Shaping a minibinder against pantothenate synthetase

The target is pantothenate synthetase, the enzyme that joins pantoate and beta-alanine to make vitamin B5.

Target sequence: MSSSPRPQVIETVAGMRDVVAHEREAGRTIALTPTLGALHAGHVAHVERAAELADVRIVSIFVNPTQFGANEDLDKYPRTMDDDLELLGEMGVPYVFAPSVEEMYPKGPTSTTISAGQVGTMFEGKTRAGHFDGVLTVVAKLLAITTPQFVTFGQKDAQQLFLVRRMITDLNIPVRMEIIETVRDDDGLALSSRNQFLDASQREAATILSTALKAATSAADSGLDAVIAAAQGALMGESRAELDYFSVVNTETFTPVPDGFRGPATAIVAARVGDTRLIDNSSLYVG

The binder is an 86-residue helical miniprotein that begins as: GMTIREALAEMNFIIVKIAPEDLVELVKVPLNQKNSFEQFEKRSIKLVKKVLKKLKNNPKHKDDIKELKKLLKEYKKLKKEEEKQQ

The site follows a target helix through S222, D225, A226, I228, A229, A230, Q232, G233, M236 and G237, then continues past the loop residue S239 to a strand bearing L243, D244 and F246. All structures and binding changes here come from a computer model, not from measurement.

Each mutant is compared with the parent, the best design so far. Mutations are always in the binder, and the residues they contact belong to the target.

Q: F37, in the binder's third helix, rests on M236. What does F37L do?

A: Predicted binding is reduced, and no reliable pose emerges. Leucine may cover the methionine less well than a broad aromatic ring does.

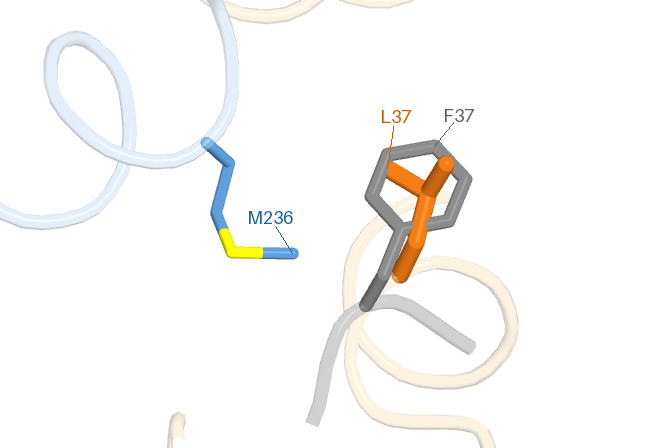
F37L beside target M236, with the old side chain gray, the new one orange and target residues blue. Here and below, any dashes link polar atoms that lie close in one sampled model; a bond that most other predictions lack is treated as absent in the text.

Q: A7, in the first helix, has no lasting target contact, while L31, in a loop, touches Q232, L243, Y245 and F246. What about A7V with L31M?

A: Predicted binding is improved, and this mutant becomes the parent. V7 stays off the target, and M31 meets Q232, M236 and L243. Flexible methionine may fit better between the target's helix and strand, though either mutation could be responsible.

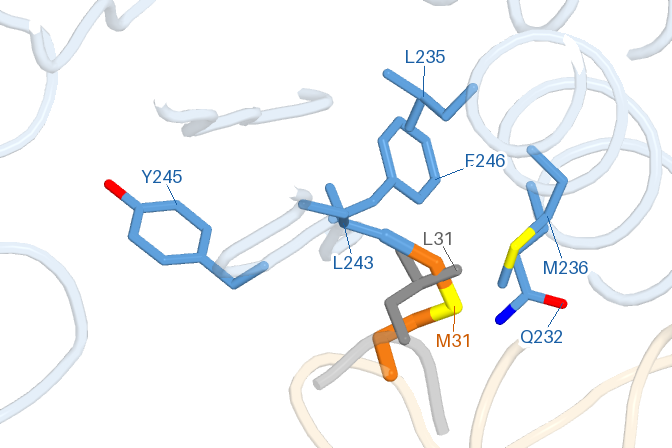
L31M among target Q232, L235, M236, L243, Y245 and F246.

Q: V16, in the first helix, covers A226, A229 and A230. F40, in the third, lies on G233 and M236. How do V16T and F40L fare together?

A: They greatly reduce predicted binding, leaving no trustworthy pose. A hydroxyl probably suits the alanine patch poorly, and leucine offers less surface than a ring, but the two effects cannot be separated.

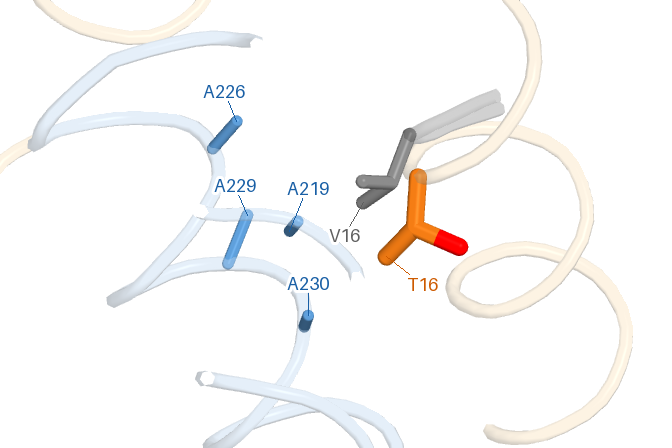
V16T near target A219, A226, A229 and A230.

Q: E25, in the second helix, sits near the similarly charged D225, and M31 touches Q232, M236 and L243. What follows from E25Q with M31N?

A: Predicted binding is sharply reduced, and the model cannot place the binder with confidence. Any relief of charge repulsion may be outweighed by putting short, polar asparagine in a largely greasy spot.

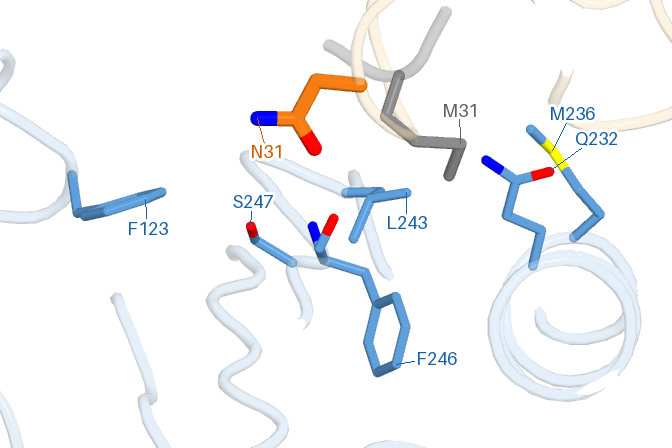
M31N laid onto the parent's pose, near target Q232, M236, L243 and F246.

Q: L26, in the second helix, makes no consistent contact with the target. Does L26I matter?

A: It greatly improves predicted binding and is carried forward. I26 touches A229, its backbone hydrogen-bonds to Q232, and the binder's L23 gains contact with D225. Isoleucine branches close to the backbone, which may help seat this whole stretch.

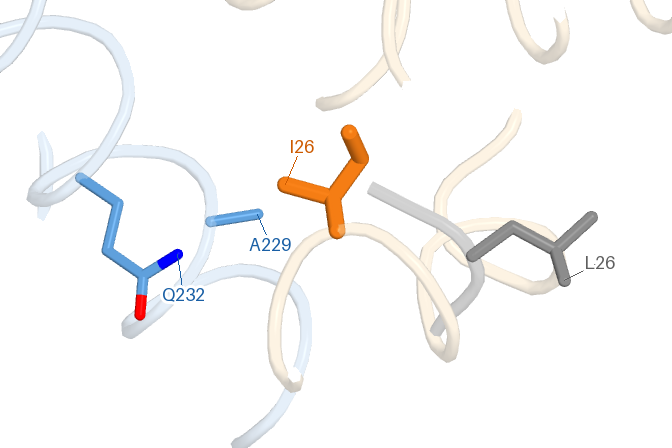
L26I by target A229 and Q232, with the old binder laid onto the new pose.

Q: P20, in a loop, leans on S222, and L23, in the second helix, spans D225, A226 and A229. What happens with P20V and L23Q?

A: Predicted binding is much reduced, with no dependable pose. Losing proline may loosen the turn, and glutamine may suit the alanines poorly. Either could account for it.

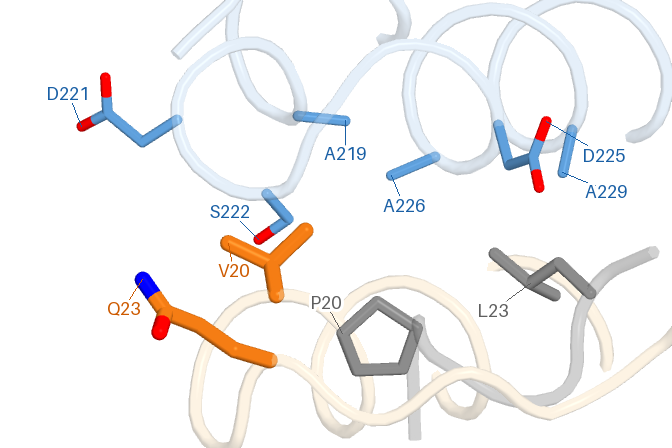
P20V and L23Q laid onto the parent's pose, near target S222, D225, A226 and A229.

Q: E6, in the first helix, only grazes G237. What does E6Q bring?

A: A large reduction in predicted binding. Q6 has no lasting target contact, while the binder's V29 gains a backbone hydrogen bond to Q232. These contacts do not explain the loss.

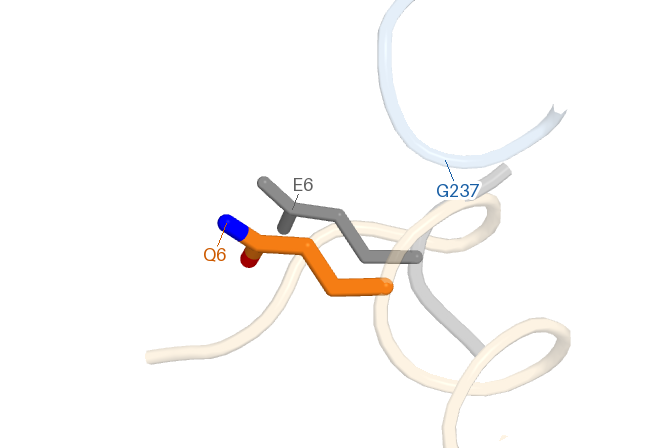
E6Q beside target G237.

Q: In the same helix, A9 brushes G233 and G237, while N12 touches G233 and hydrogen-bonds to the backbone of A229. What of A9L with N12Q?

A: Predicted binding is strongly reduced, and no convincing pose is found. Both side chains grow where the helices approach closely, so crowding is plausible, as is loss of the hydrogen bond.

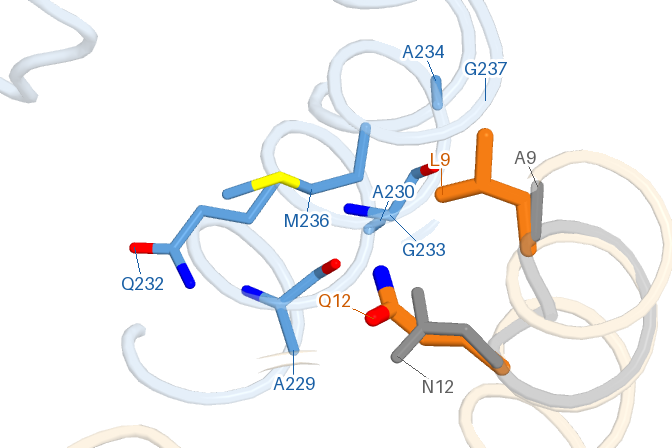
A9L and N12Q laid onto the parent's pose, near target A229, G233 and G237.

Q: F40 lies on G233 and M236, and S44, further along the third helix, has no steady partner on the target. How does F40W with S44V turn out?

A: The pair improves predicted binding and gives the new parent. W40 extends to Q232 as well, while V44 stays off the target. M31 trades M236 for F246, N12 leaves G233, and I26 leaves A229. The larger ring probably suits the flat surface at the glycine, although V44 may contribute.

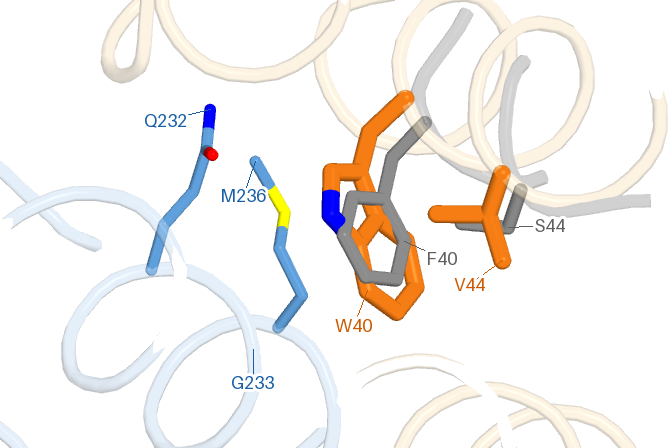
F40W and S44V, with target Q232, G233 and M236.

Q: The backbone of I26 hydrogen-bonds to Q232, and its neighbor V27 sits on D225, I228 and A229. What do I26L and V27M do?

A: Predicted binding is reduced. M27 keeps valine's partners, but L26 only skims A229 and Q232, without the hydrogen bond. N12 regains G233, and F37 loses M236. This fits the earlier preference for isoleucine, though M27 may share the cost.

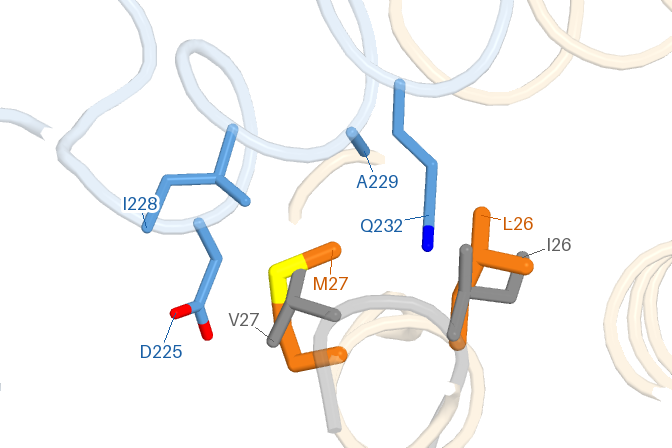
I26L and V27M near target D225, I228, A229 and Q232.

Q: L23 spans D225, A226 and A229. What is the effect of L23Y?

A: Predicted binding is greatly reduced. Y23 touches the same residues, while V16 loses A226 and M31 regains M236. The bulky, polar-tipped ring may fit this shallow patch poorly and disturb the packing nearby.

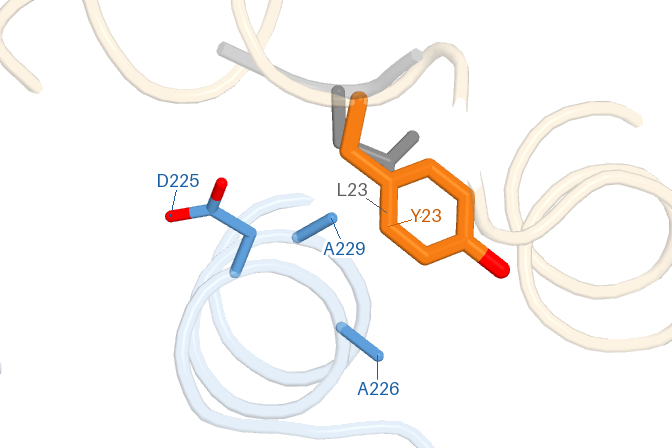
L23Y over target D225, A226 and A229.

Q: With I26 bonded to Q232 and V27 on D225, I228 and A229, how does I26M with V27M compare?

A: This mutant shows reduced predicted binding. Both methionines preserve those contacts and N12 picks up G233, but F37 again loses M236. The hydrogen bond alone is evidently not enough, and compact branched side chains may hold the helix in place better.

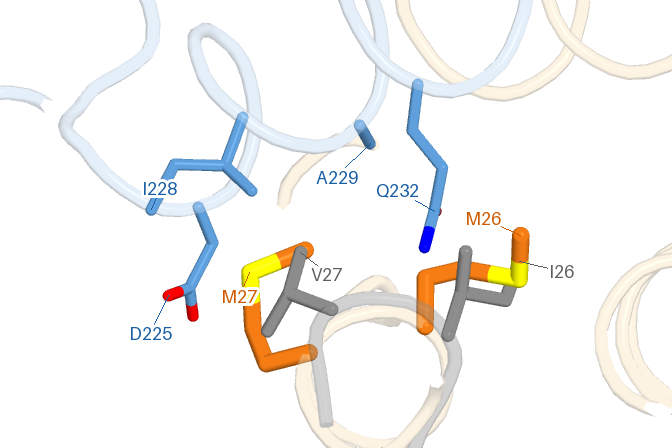
I26M and V27M near target D225, I228, A229 and Q232.

Q: L23 covers D225, A226 and A229, and M31 reaches Q232, L243 and F246. What if L23E and M31E are combined?

A: Predicted binding is heavily reduced, and the pose shifts. E23 has no stable contact, and E31 merely brushes F123. K28 forms a salt bridge with D225, but P20 leaves S222 and I26 loses its hydrogen bond. Charges are likely costly on these nonpolar patches, especially beside the acidic D225.

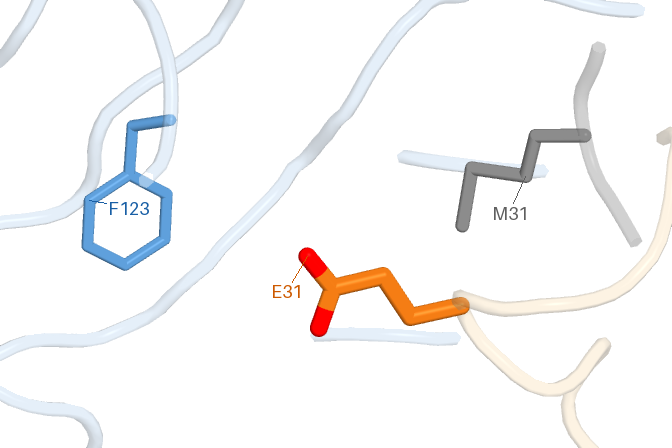
M31E near target F123, with the old binder laid onto the new pose.

Q: The parent's I26 makes its backbone bond to Q232. What does I26M do alone?

A: It reduces predicted binding. M26 has no persistent contact, and V16, P20 and L23 lose A230, S222 and D225 respectively. V24 moves onto D225 and A226, and E25 nears the like charge of D225. The rearrangement suggests that isoleucine helps position the second helix.

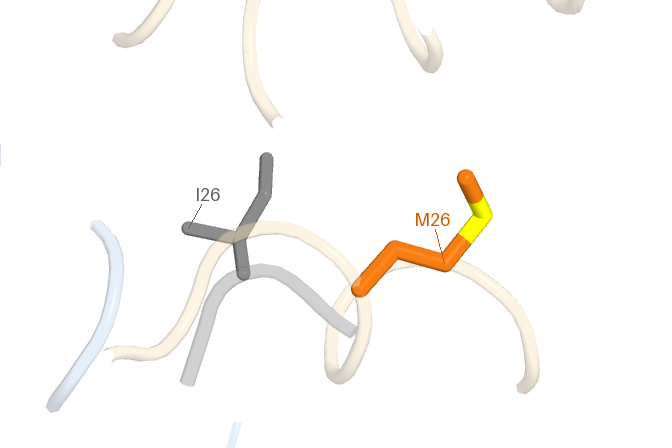
I26M, with the old binder laid onto the new pose and no target residue close enough to draw.

Q: I26 bonds to Q232, and F37 rests on M236. What comes of I26H with F37L?

A: Predicted binding is reduced. H26 makes no regular contact, though L37 still touches M236. M31 swaps F246 for M236, and W40 loses Q232. Histidine lacks isoleucine's branching, and F37L was unfavorable in the starting design, so both may contribute.

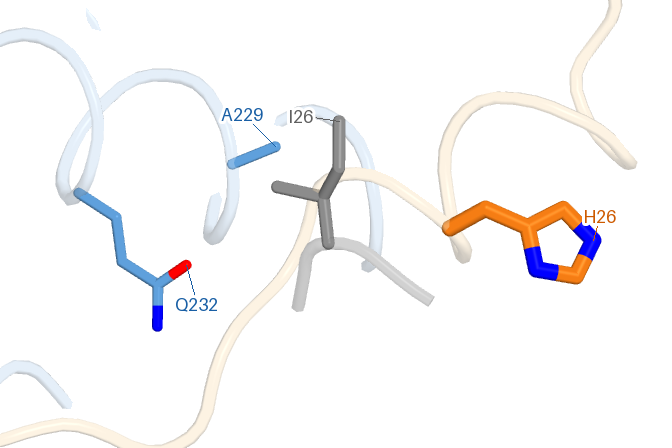
I26H near target A229 and Q232.

Q: R5, in the first helix, hydrogen-bonds to the backbone of M236 and lies along G237 and S239. V24, in the second, just reaches D225. What about R5Y with V24P?

A: The result is reduced predicted binding. Y5 keeps G237 and S239 but loses the hydrogen bond, P24 still only grazes D225, and N12 regains G233. The missing bond or proline's strain on the helix could be the cause.

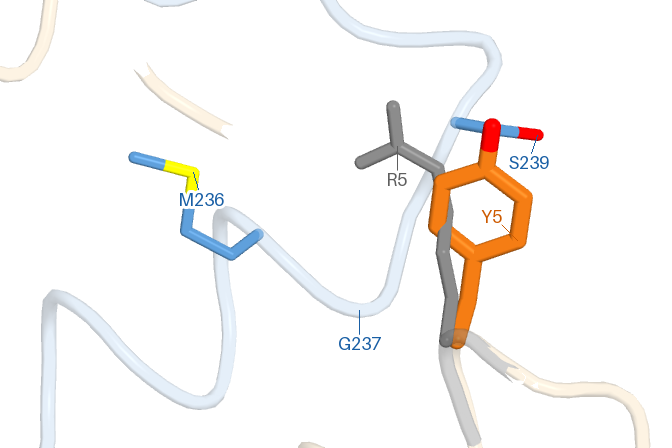
R5Y beside target M236, G237 and S239.

The best design carries A7V, L26I, L31M, F40W and S44V. Its predicted binding is greatly improved over the start, and its interface is modelled with confidence.

Final sequence: GMTIREVLAEMNFIIVKIAPEDLVEIVKVPMNQKNSFEQWEKRVIKLVKKVLKKLKNNPKHKDDIKELKKLLKEYKKLKKEEEKQQ

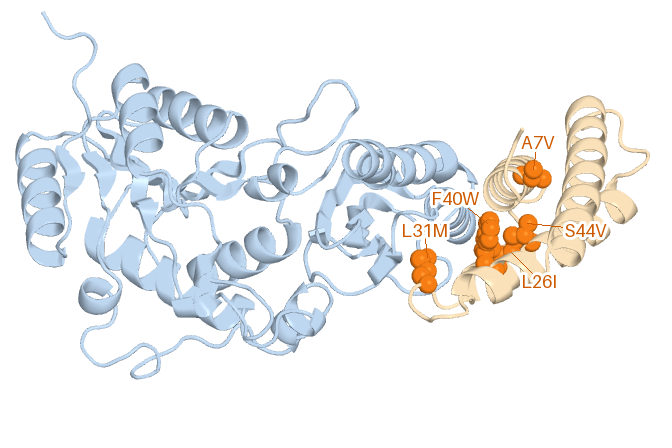
The final complex, with the target pale blue, the binder pale orange and side chains that differ from the start as orange spheres.

What does this target want? The predictions favor moderately sized nonpolar side chains along its alanine-rich helix, namely the binder's V16, L23 and V27, with P20 against S222 and isoleucine at 26. They favor aromatics at 37 and 40, over the target's M236 and G233, and flexible, nonpolar M31 reaching toward L243 and F246. Hydrogen bonds complete the interface: the binder's R5, N12 and N32 bond to the target backbone at M236, A229 and D244, and the backbones of I26 and V29 bond to Q232.

The predictions disfavor polar or charged residues at binder positions 16, 23 and 31, extra bulk at 9 and 12, and methionine at 27, though that evidence comes from paired mutations. Single mutations argue against tyrosine at 23, leucine or methionine at 26, leucine at 37 and, for reasons the contacts leave open, glutamine in place of E6.